# Fitting a nanobody to the helical face of uL29

The nanobody studied here covers a helical surface of large ribosomal subunit protein uL29, where phenylalanines, leucine and alanines lie among charged side chains.

Target sequence: MALDKIQNLSDGELKTEEAKAAEQLFRLRFQQGLGNNEGVKNIRGLRKDVARIKTLESQRRLGIAKAPTETDAPTTKKKAKKG

Starting nanobody: QLQLVESGGGLVQAGGSLRLSCTASGSALVMGWFRQGPGKEREFVAYIILSTDKIYYADSVKGRFTISRDNAKNTLYLQMNSLKSEDTAVYYCAALEGVHAPRLVWGKGTRVTVSS

Predicted complex (target, then binder):
């Protein structure tokens, strides 16, 4: 997952993406423990995604980074819908 | 390292109820319960995604078991109602720990025995 993509997410969207990545990691790690290696190559990418998302969340909480608002000039977001 | 401590297991009659607790020593991304019955593989019971409170249950326990948590105590609960003999198992708390190298961590387990 490219860092540039997550930097444009709102705080709520970051939370959702964190949850998706964390859930996938949880399921894959459990299956790996049962000997199912399907998706093991995806674990590395998911770990990186979770780490990057959590770092950005911390930076926003500490005031080091600024969250975009949903009303900021959206250029490509689906939320803007046929305007 | 994240540590998980389970409690609340015991002997209970069929149709009865029991509440399991799991206290975590630090933060986690996902927490949940698994169980292993005699001669069986460890199987999924329920988990919660801590950032969103989204909860999942295995079909075999849906409607009978309820997951909940106390964030101030870093504790996950599993309320087990309408217990059946097939619920007899060692119940394990599991968590996907922190951001630095997310890995699956297991508790030591707590035994639940459902007598008929």

Residues are numbered sequentially along each chain, not by an antibody scheme. The covered surface runs mainly from target K15 to F30, with target R47 and K54 on a second helical stretch. All structures and outcomes here are a model's predictions, and none comes from an experiment.

Each step makes one or two replacements in the working design, the best binder so far, and is compared with it.

## Step 1

Problem: Binder A94 grazes target F26, and binder V99 rests against target K54. What do A94→E and V99→A do?

Solution: Predicted affinity is lower, so the start remains the working design. No reliable pose emerges. A charge beside an aromatic ring may be costly, as may shortening the valine.

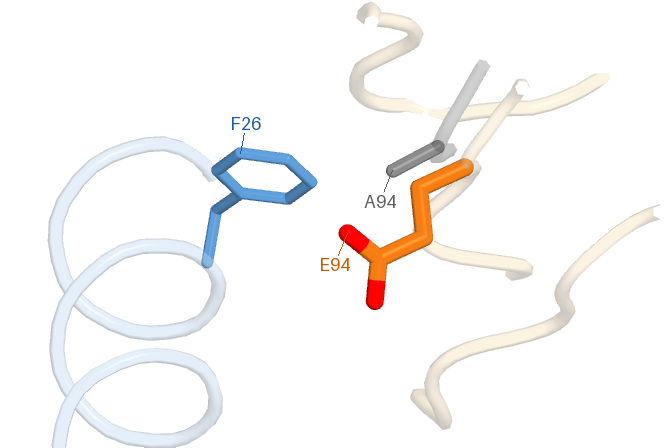
A94→E near target F26, with the old side chain gray, the new one orange and the target's residues blue. Throughout, dashed lines are the polar contacts of just the one model drawn; the discussion ignores those that don't recur across predictions.

## Step 2

Problem: Binder Y47 hydrogen-bonds to target E23 and R27 and lies against both, as well as F26. How does Y47→I fare?

Solution: It scores below the working design and is dropped. The model cannot place it with confidence. Isoleucine has neither ring nor hydroxyl, so it probably cannot serve this mixed aromatic and charged patch.

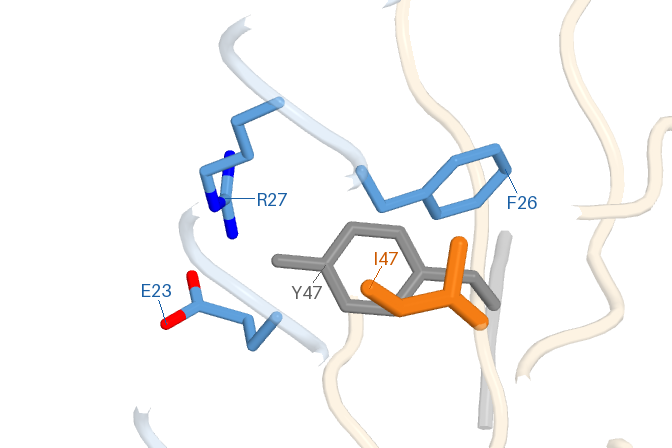
Y47→I with target E23, F26 and R27.

## Step 3

Problem: Binder Y56 hydrogen-bonds to target E23, while binder L104, in the CDR3 loop, nestles among target F26, R29 and F30. What follows from Y56→F with L104→Q?

Solution: Predicted affinity is far lower, the pose is uncertain, and neither is kept. Phenylalanine lacks the bonding hydroxyl, and glutamine brings a polar amide to two aromatic rings. Either could contribute.

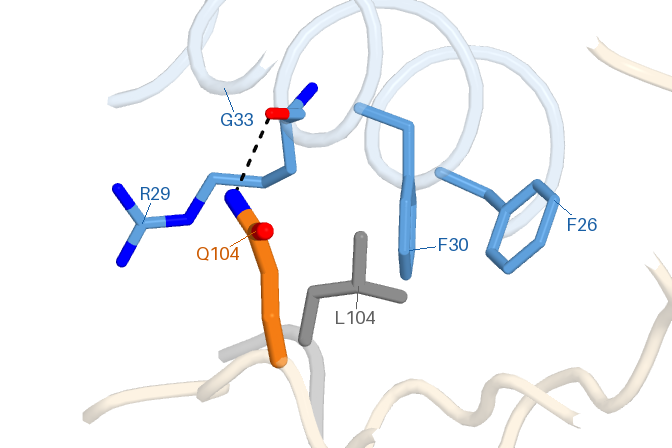
L104→Q with target F26, R29, F30 and G33.

## Step 4

Problem: In CDR3, A101 only brushes target R47, and binder R103 only brushes target R29. How do A101→S and R103→A compare?

Solution: The pair scores above the working design and takes its place. S101 gains a backbone hydrogen bond to target R29, while A103 stays marginal. Binder L96 reaches target F26 and binder V99 reaches target R47 and V50, although binder P102 leaves target L25 and R47. The loop may settle better, or losing an arginine may ease repulsion from target R29.

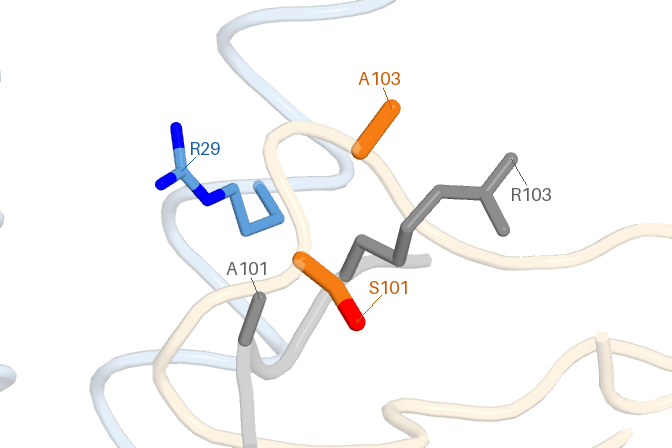
A101→S and R103→A near target R29, with the old binder laid onto the new pose.

## Step 5

Problem: Binder L96 touches target A22, L25 and F26, and binder L104 touches target F26, R29 and F30. What happens with L96→M and L104→F?

Solution: The variant scores far below the working design and is set aside. It has no dependable pose. Both new residues are hydrophobic, which suggests that shape also matters at one or both positions.

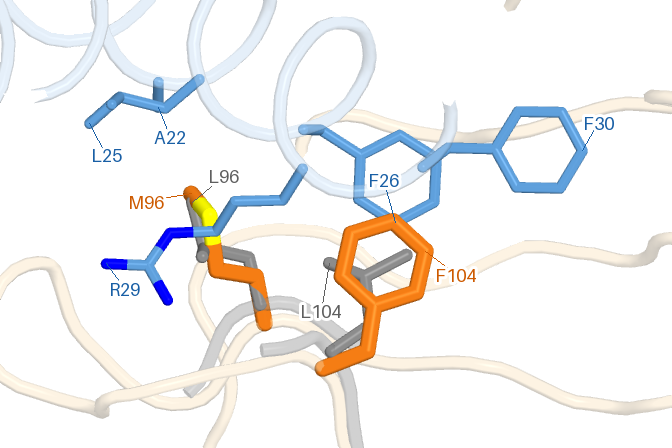
L96→M and L104→F with target A22, L25, F26, R29 and F30.

## Step 6

Problem: Binder G32 lies just within reach of target F26, a ring that binder L104 presses against. What is the effect of G32→R with L104→Y?

Solution: Predicted affinity is much lower, and the working design stands. With no trustworthy structure, crowding around target F26 by the larger side chains is only a plausible guess.

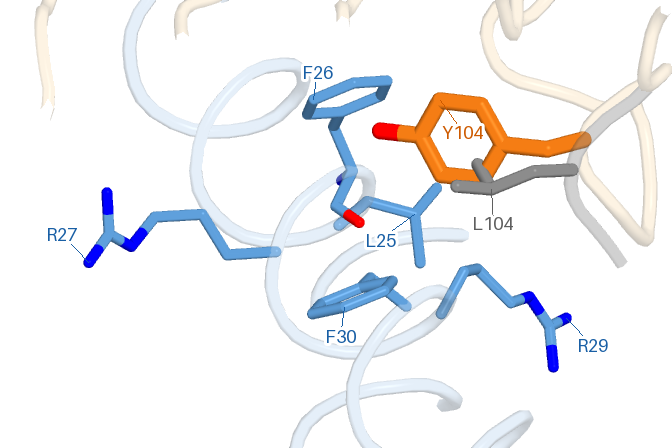
L104→Y with target L25, F26, R27, R29 and F30, the variant laid onto the earlier design's pose.

## Step 7

Problem: Binder S51, in CDR2, makes glancing contact with target K15 and A19. Where does S51→D rank?

Solution: It scores below the working design and is discarded. The aspartate forms a salt bridge with target K54 but sits near the like charge of target E18, and binder L96 loses target A22. Repulsion and lost packing may outweigh the bridge.

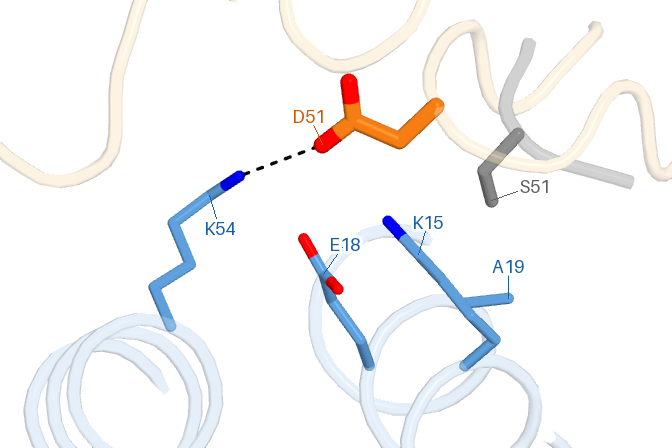
S51→D with target K15, E18, A19 and K54.

## Step 8

Problem: Binder G32 skims target F26, and binder S101 has a backbone hydrogen bond to target R29. What comes of G32→I and S101→D?

Solution: Far lower predicted affinity rules out the pair, and no clear pose is found. Aspartate might seem suited to a neighbouring arginine, but it could disturb the loop, or position 32 may lack room for a side chain.

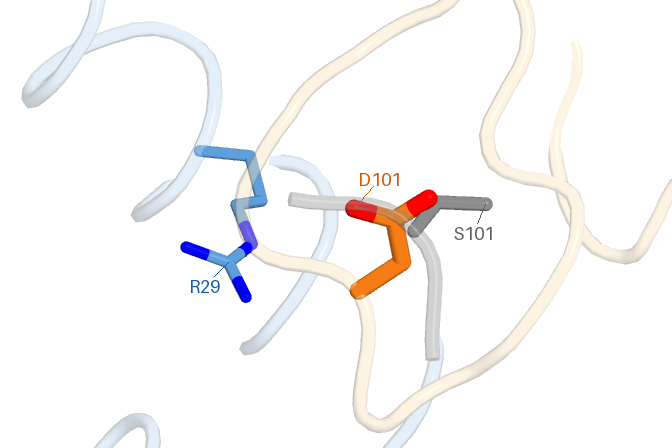
S101→D near target R29, the variant laid onto the earlier design's pose.

## Step 9

Problem: Binder P102 now meets the target only through a backbone hydrogen bond to R29. What does P102→L do?

Solution: Predicted affinity is higher, and L102 joins the working design. It keeps the bond and packs against target L25, R47 and V50. Binder S101 gains a backbone bond to target R47, while binder V99 releases target R47 and V50. Leucine probably fills a nonpolar patch that proline covers poorly.

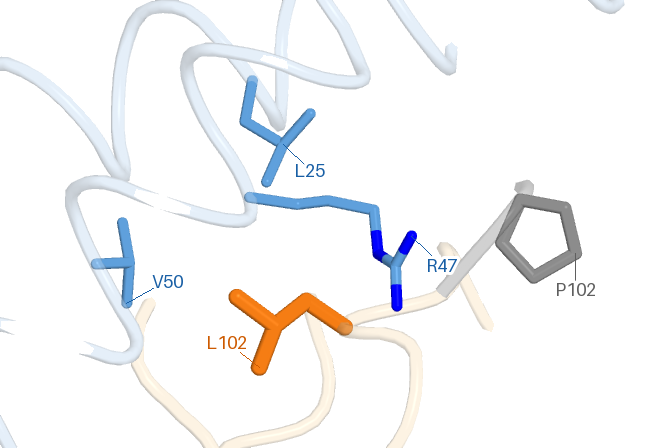
P102→L with target L25, R47 and V50, the old binder laid onto the new pose.

## Step 10

Problem: Binder S51 now touches target K15 and shares a backbone hydrogen bond with it. Binder L102 covers target L25, R47 and V50. How do S51→I and L102→E fare?

Solution: Together they score below the working design, which is retained. I51 lies against target K15, E18 and A19. E102 keeps only the backbone bond to target R29, and binder S101 loses its bond to target R47. Lost leucine packing is a likely cost, though the replacements are not separated.

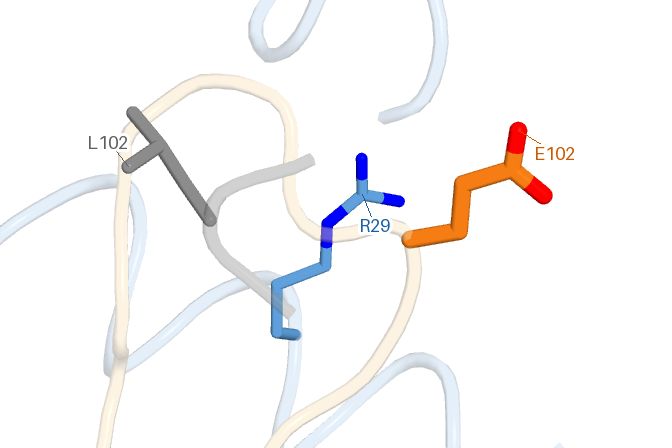
L102→E near target R29, with the old binder laid onto the new pose.

## Step 11

Problem: Binder V30, in CDR1, sits on target A22 and F26, and binder L102 on target L25, R47 and V50. What results from V30→A with L102→P?

Solution: Predicted affinity is far lower, no convincing pose appears, and both are rejected. Proline undoes step 9, but the earlier design with P102 did hold a pose. Only V30→A distinguishes the two, suggesting that valine's packing matters.

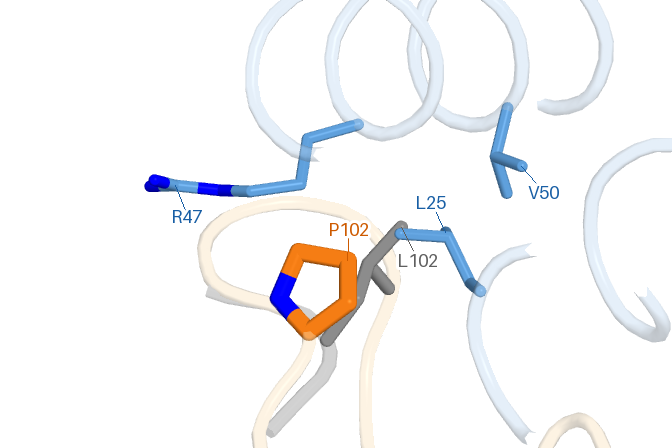
L102→P with target L25, R47 and V50.

## Step 12

Problem: Binder I49 contacts target A19 and E23, while binder A94 scarcely meets target F26. How do I49→V and A94→L compare?

Solution: This variant scores below the working design and is not kept. V49 retains both partners, L94 presses on target F26, and binder K54 forms a salt bridge with target E23. However, binder F34 loses target F26 and binder Y56 loses target E23. The bulkier residue 94 may displace existing packing, or valine may fit more loosely.

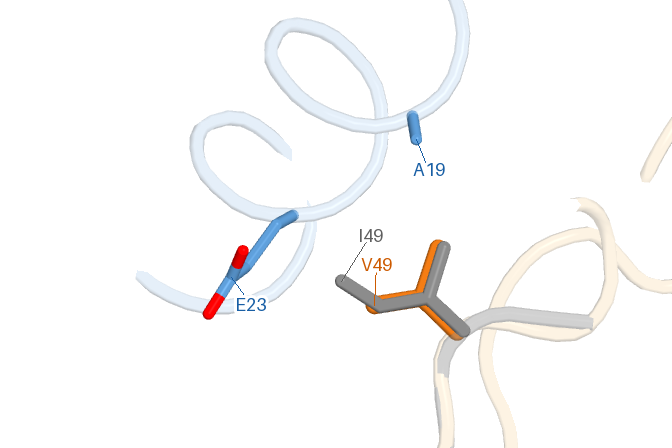
I49→V with target A19 and E23.

## Step 13

Problem: Binder I49 leans on target A19 and E23, and binder A95 is at the fringe of target F26. What do I49→H and A95→L bring?

Solution: Predicted affinity is much lower, so neither carries forward. H49 keeps both contacts and adds a hydrogen bond to the backbone of target A19, while L95 remains peripheral. The contacts do not explain the drop.

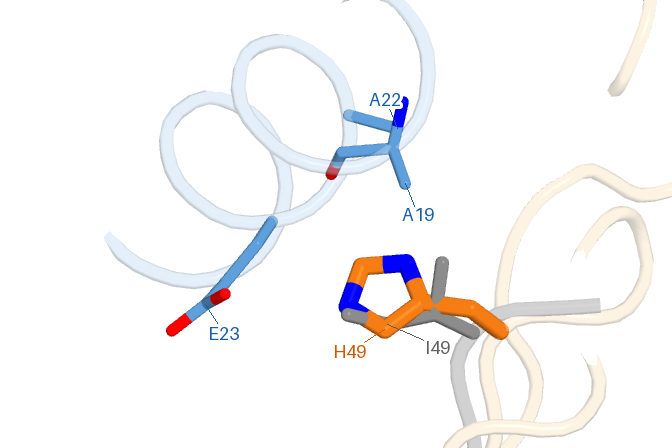
I49→H with target A19, A22 and E23.

## Step 14

Problem: Binder S51 has its backbone hydrogen bond to target K15, and binder Y56 rests on target E23. Where do S51→I and Y56→N rank?

Solution: The variant scores above the working design and succeeds it. I51 trades the bond for packing across target K15, E18 and A19. N56 hardly reaches target E23, which forms a salt bridge with binder K54. Broader packing, the bridge or both may help. Since step 10 also had I51, suspicion there falls further on L102→E.

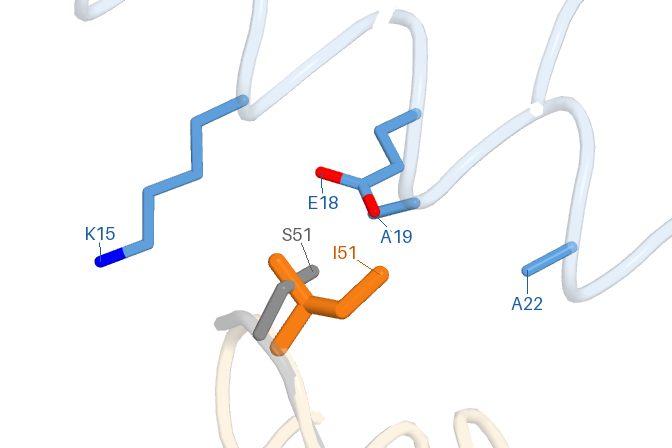
S51→I with target K15, E18, A19 and A22.

## Step 15

Problem: Binder A94 is in faint contact with target F26, and binder L104 fits against target F26, R29 and F30. What follows from A94→I and L104→Y?

Solution: The pair scores far below the working design and is dropped. I94 packs against target F26, Y104 keeps leucine's partners, and binder R42 and F44 reach target L34 and F30, respectively. Yet binder F34 and L96 lose target F26, and binder S101 loses its bond to target R29. Added bulk seems to push established contacts apart.

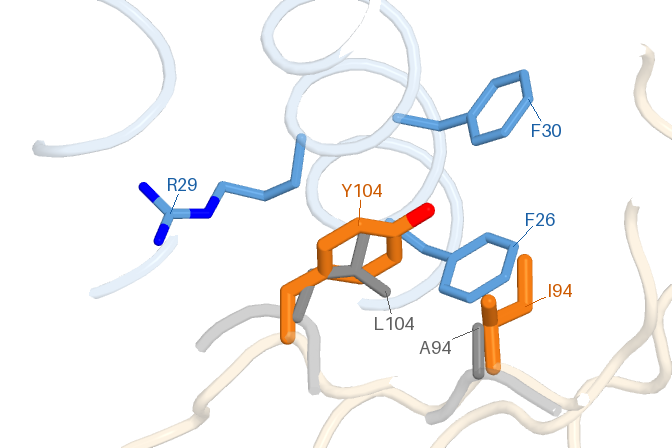
L104→Y and A94→I with target F26, R29 and F30.

## Step 16

Problem: Binder V30 meets target A22 and F26, and binder L104 meets target F26, R29 and F30. How do V30→W and L104→I fare?

Solution: Predicted affinity is far lower, leaving the working design unchanged. The pose is unresolved. Tryptophan may be too large, and isoleucine, though the size of leucine, branches differently and may fit poorly.

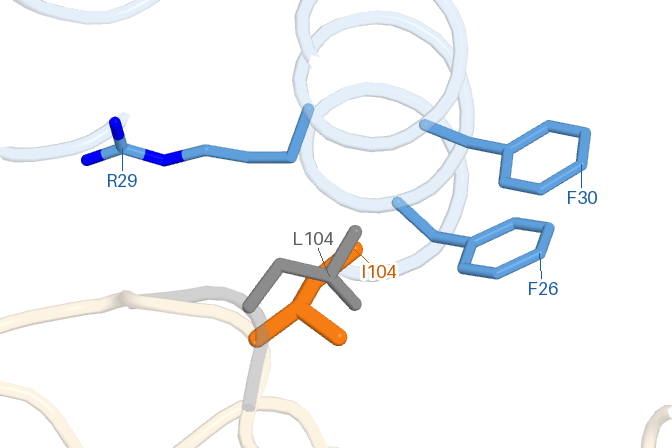
L104→I with target F26, R29 and F30.

## Step 17

Problem: Binder G32 lightly touches target F26, and binder L96 spans target A22, L25 and F26. What happens with G32→F and L96→N?

Solution: The variant scores far below the working design and is discarded, with no credible pose. A ring at position 32 could clash, while asparagine would put a polar group on a nonpolar patch.

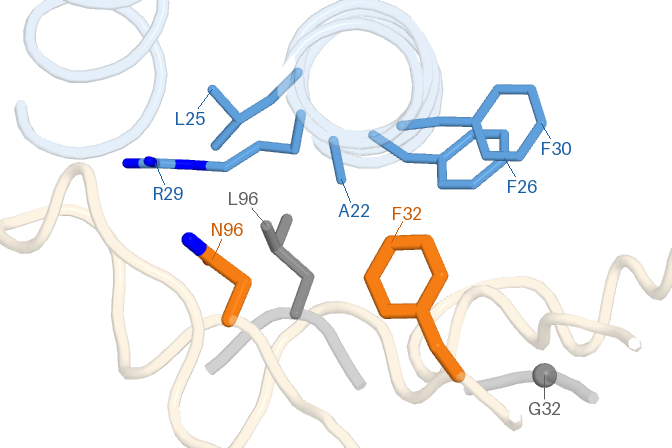
L96→N and G32→F with target A22, L25, F26, R29 and F30.

## The resulting design

The best design overall comes from step 14 and carries S51→I, Y56→N, A101→S, P102→L and R103→A. Its predicted affinity is far higher than the start's, and its interface is modelled with confidence.

Final sequence: QLQLVESGGGLVQAGGSLRLSCTASGSALVMGWFRQGPGKEREFVAYIILITDKINYADSVKGRFTISRDNAKNTLYLQMNSLKSEDTAVYYCAALEGVHSLALVWGKGTRVTVSS

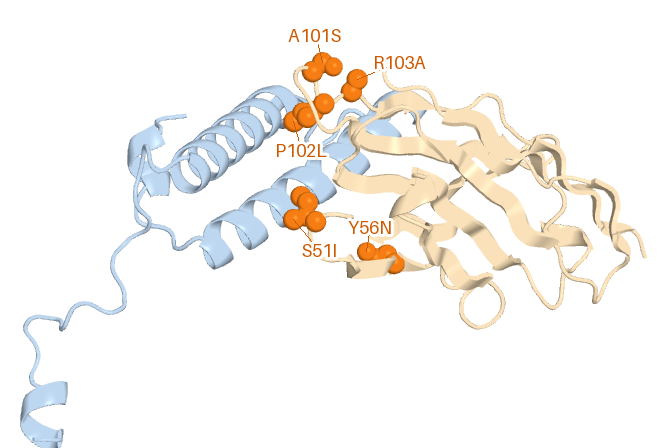
The whole final complex, with the target pale blue, the binder pale orange and side chains that differ from the start as orange spheres.

## What this target wants

The predictions favor a closely fitted hydrophobic cover over target A22, L25, F26 and F30, supplied by binder V30, F34, L96, L104 and W106. Binder L102 extends it to target R47 and V50, and binder L29, I49 and I51 add packing toward the other end of the site. Even charged target residues offer carbon chains for such packing.

The favored polar contacts are specific: a tyrosine at binder position 47 for target E23 and R27, binder K54 opposite target E23, and backbone hydrogen bonds from binder S101 to target R29 and R47 and from binder L102 to target R29.

The predictions disfavor acidic residues at binder positions 51 and 102, and extra bulk around target F26. Every variant that enlarges binder G32, A94 or A95, or replaces V30, I49, L96 or L104, scores below its working design, although these replacements come in pairs and individual blame is mostly uncertain. On balance, the predictions favor keeping the small central residues small and adding aliphatic packing at the edges.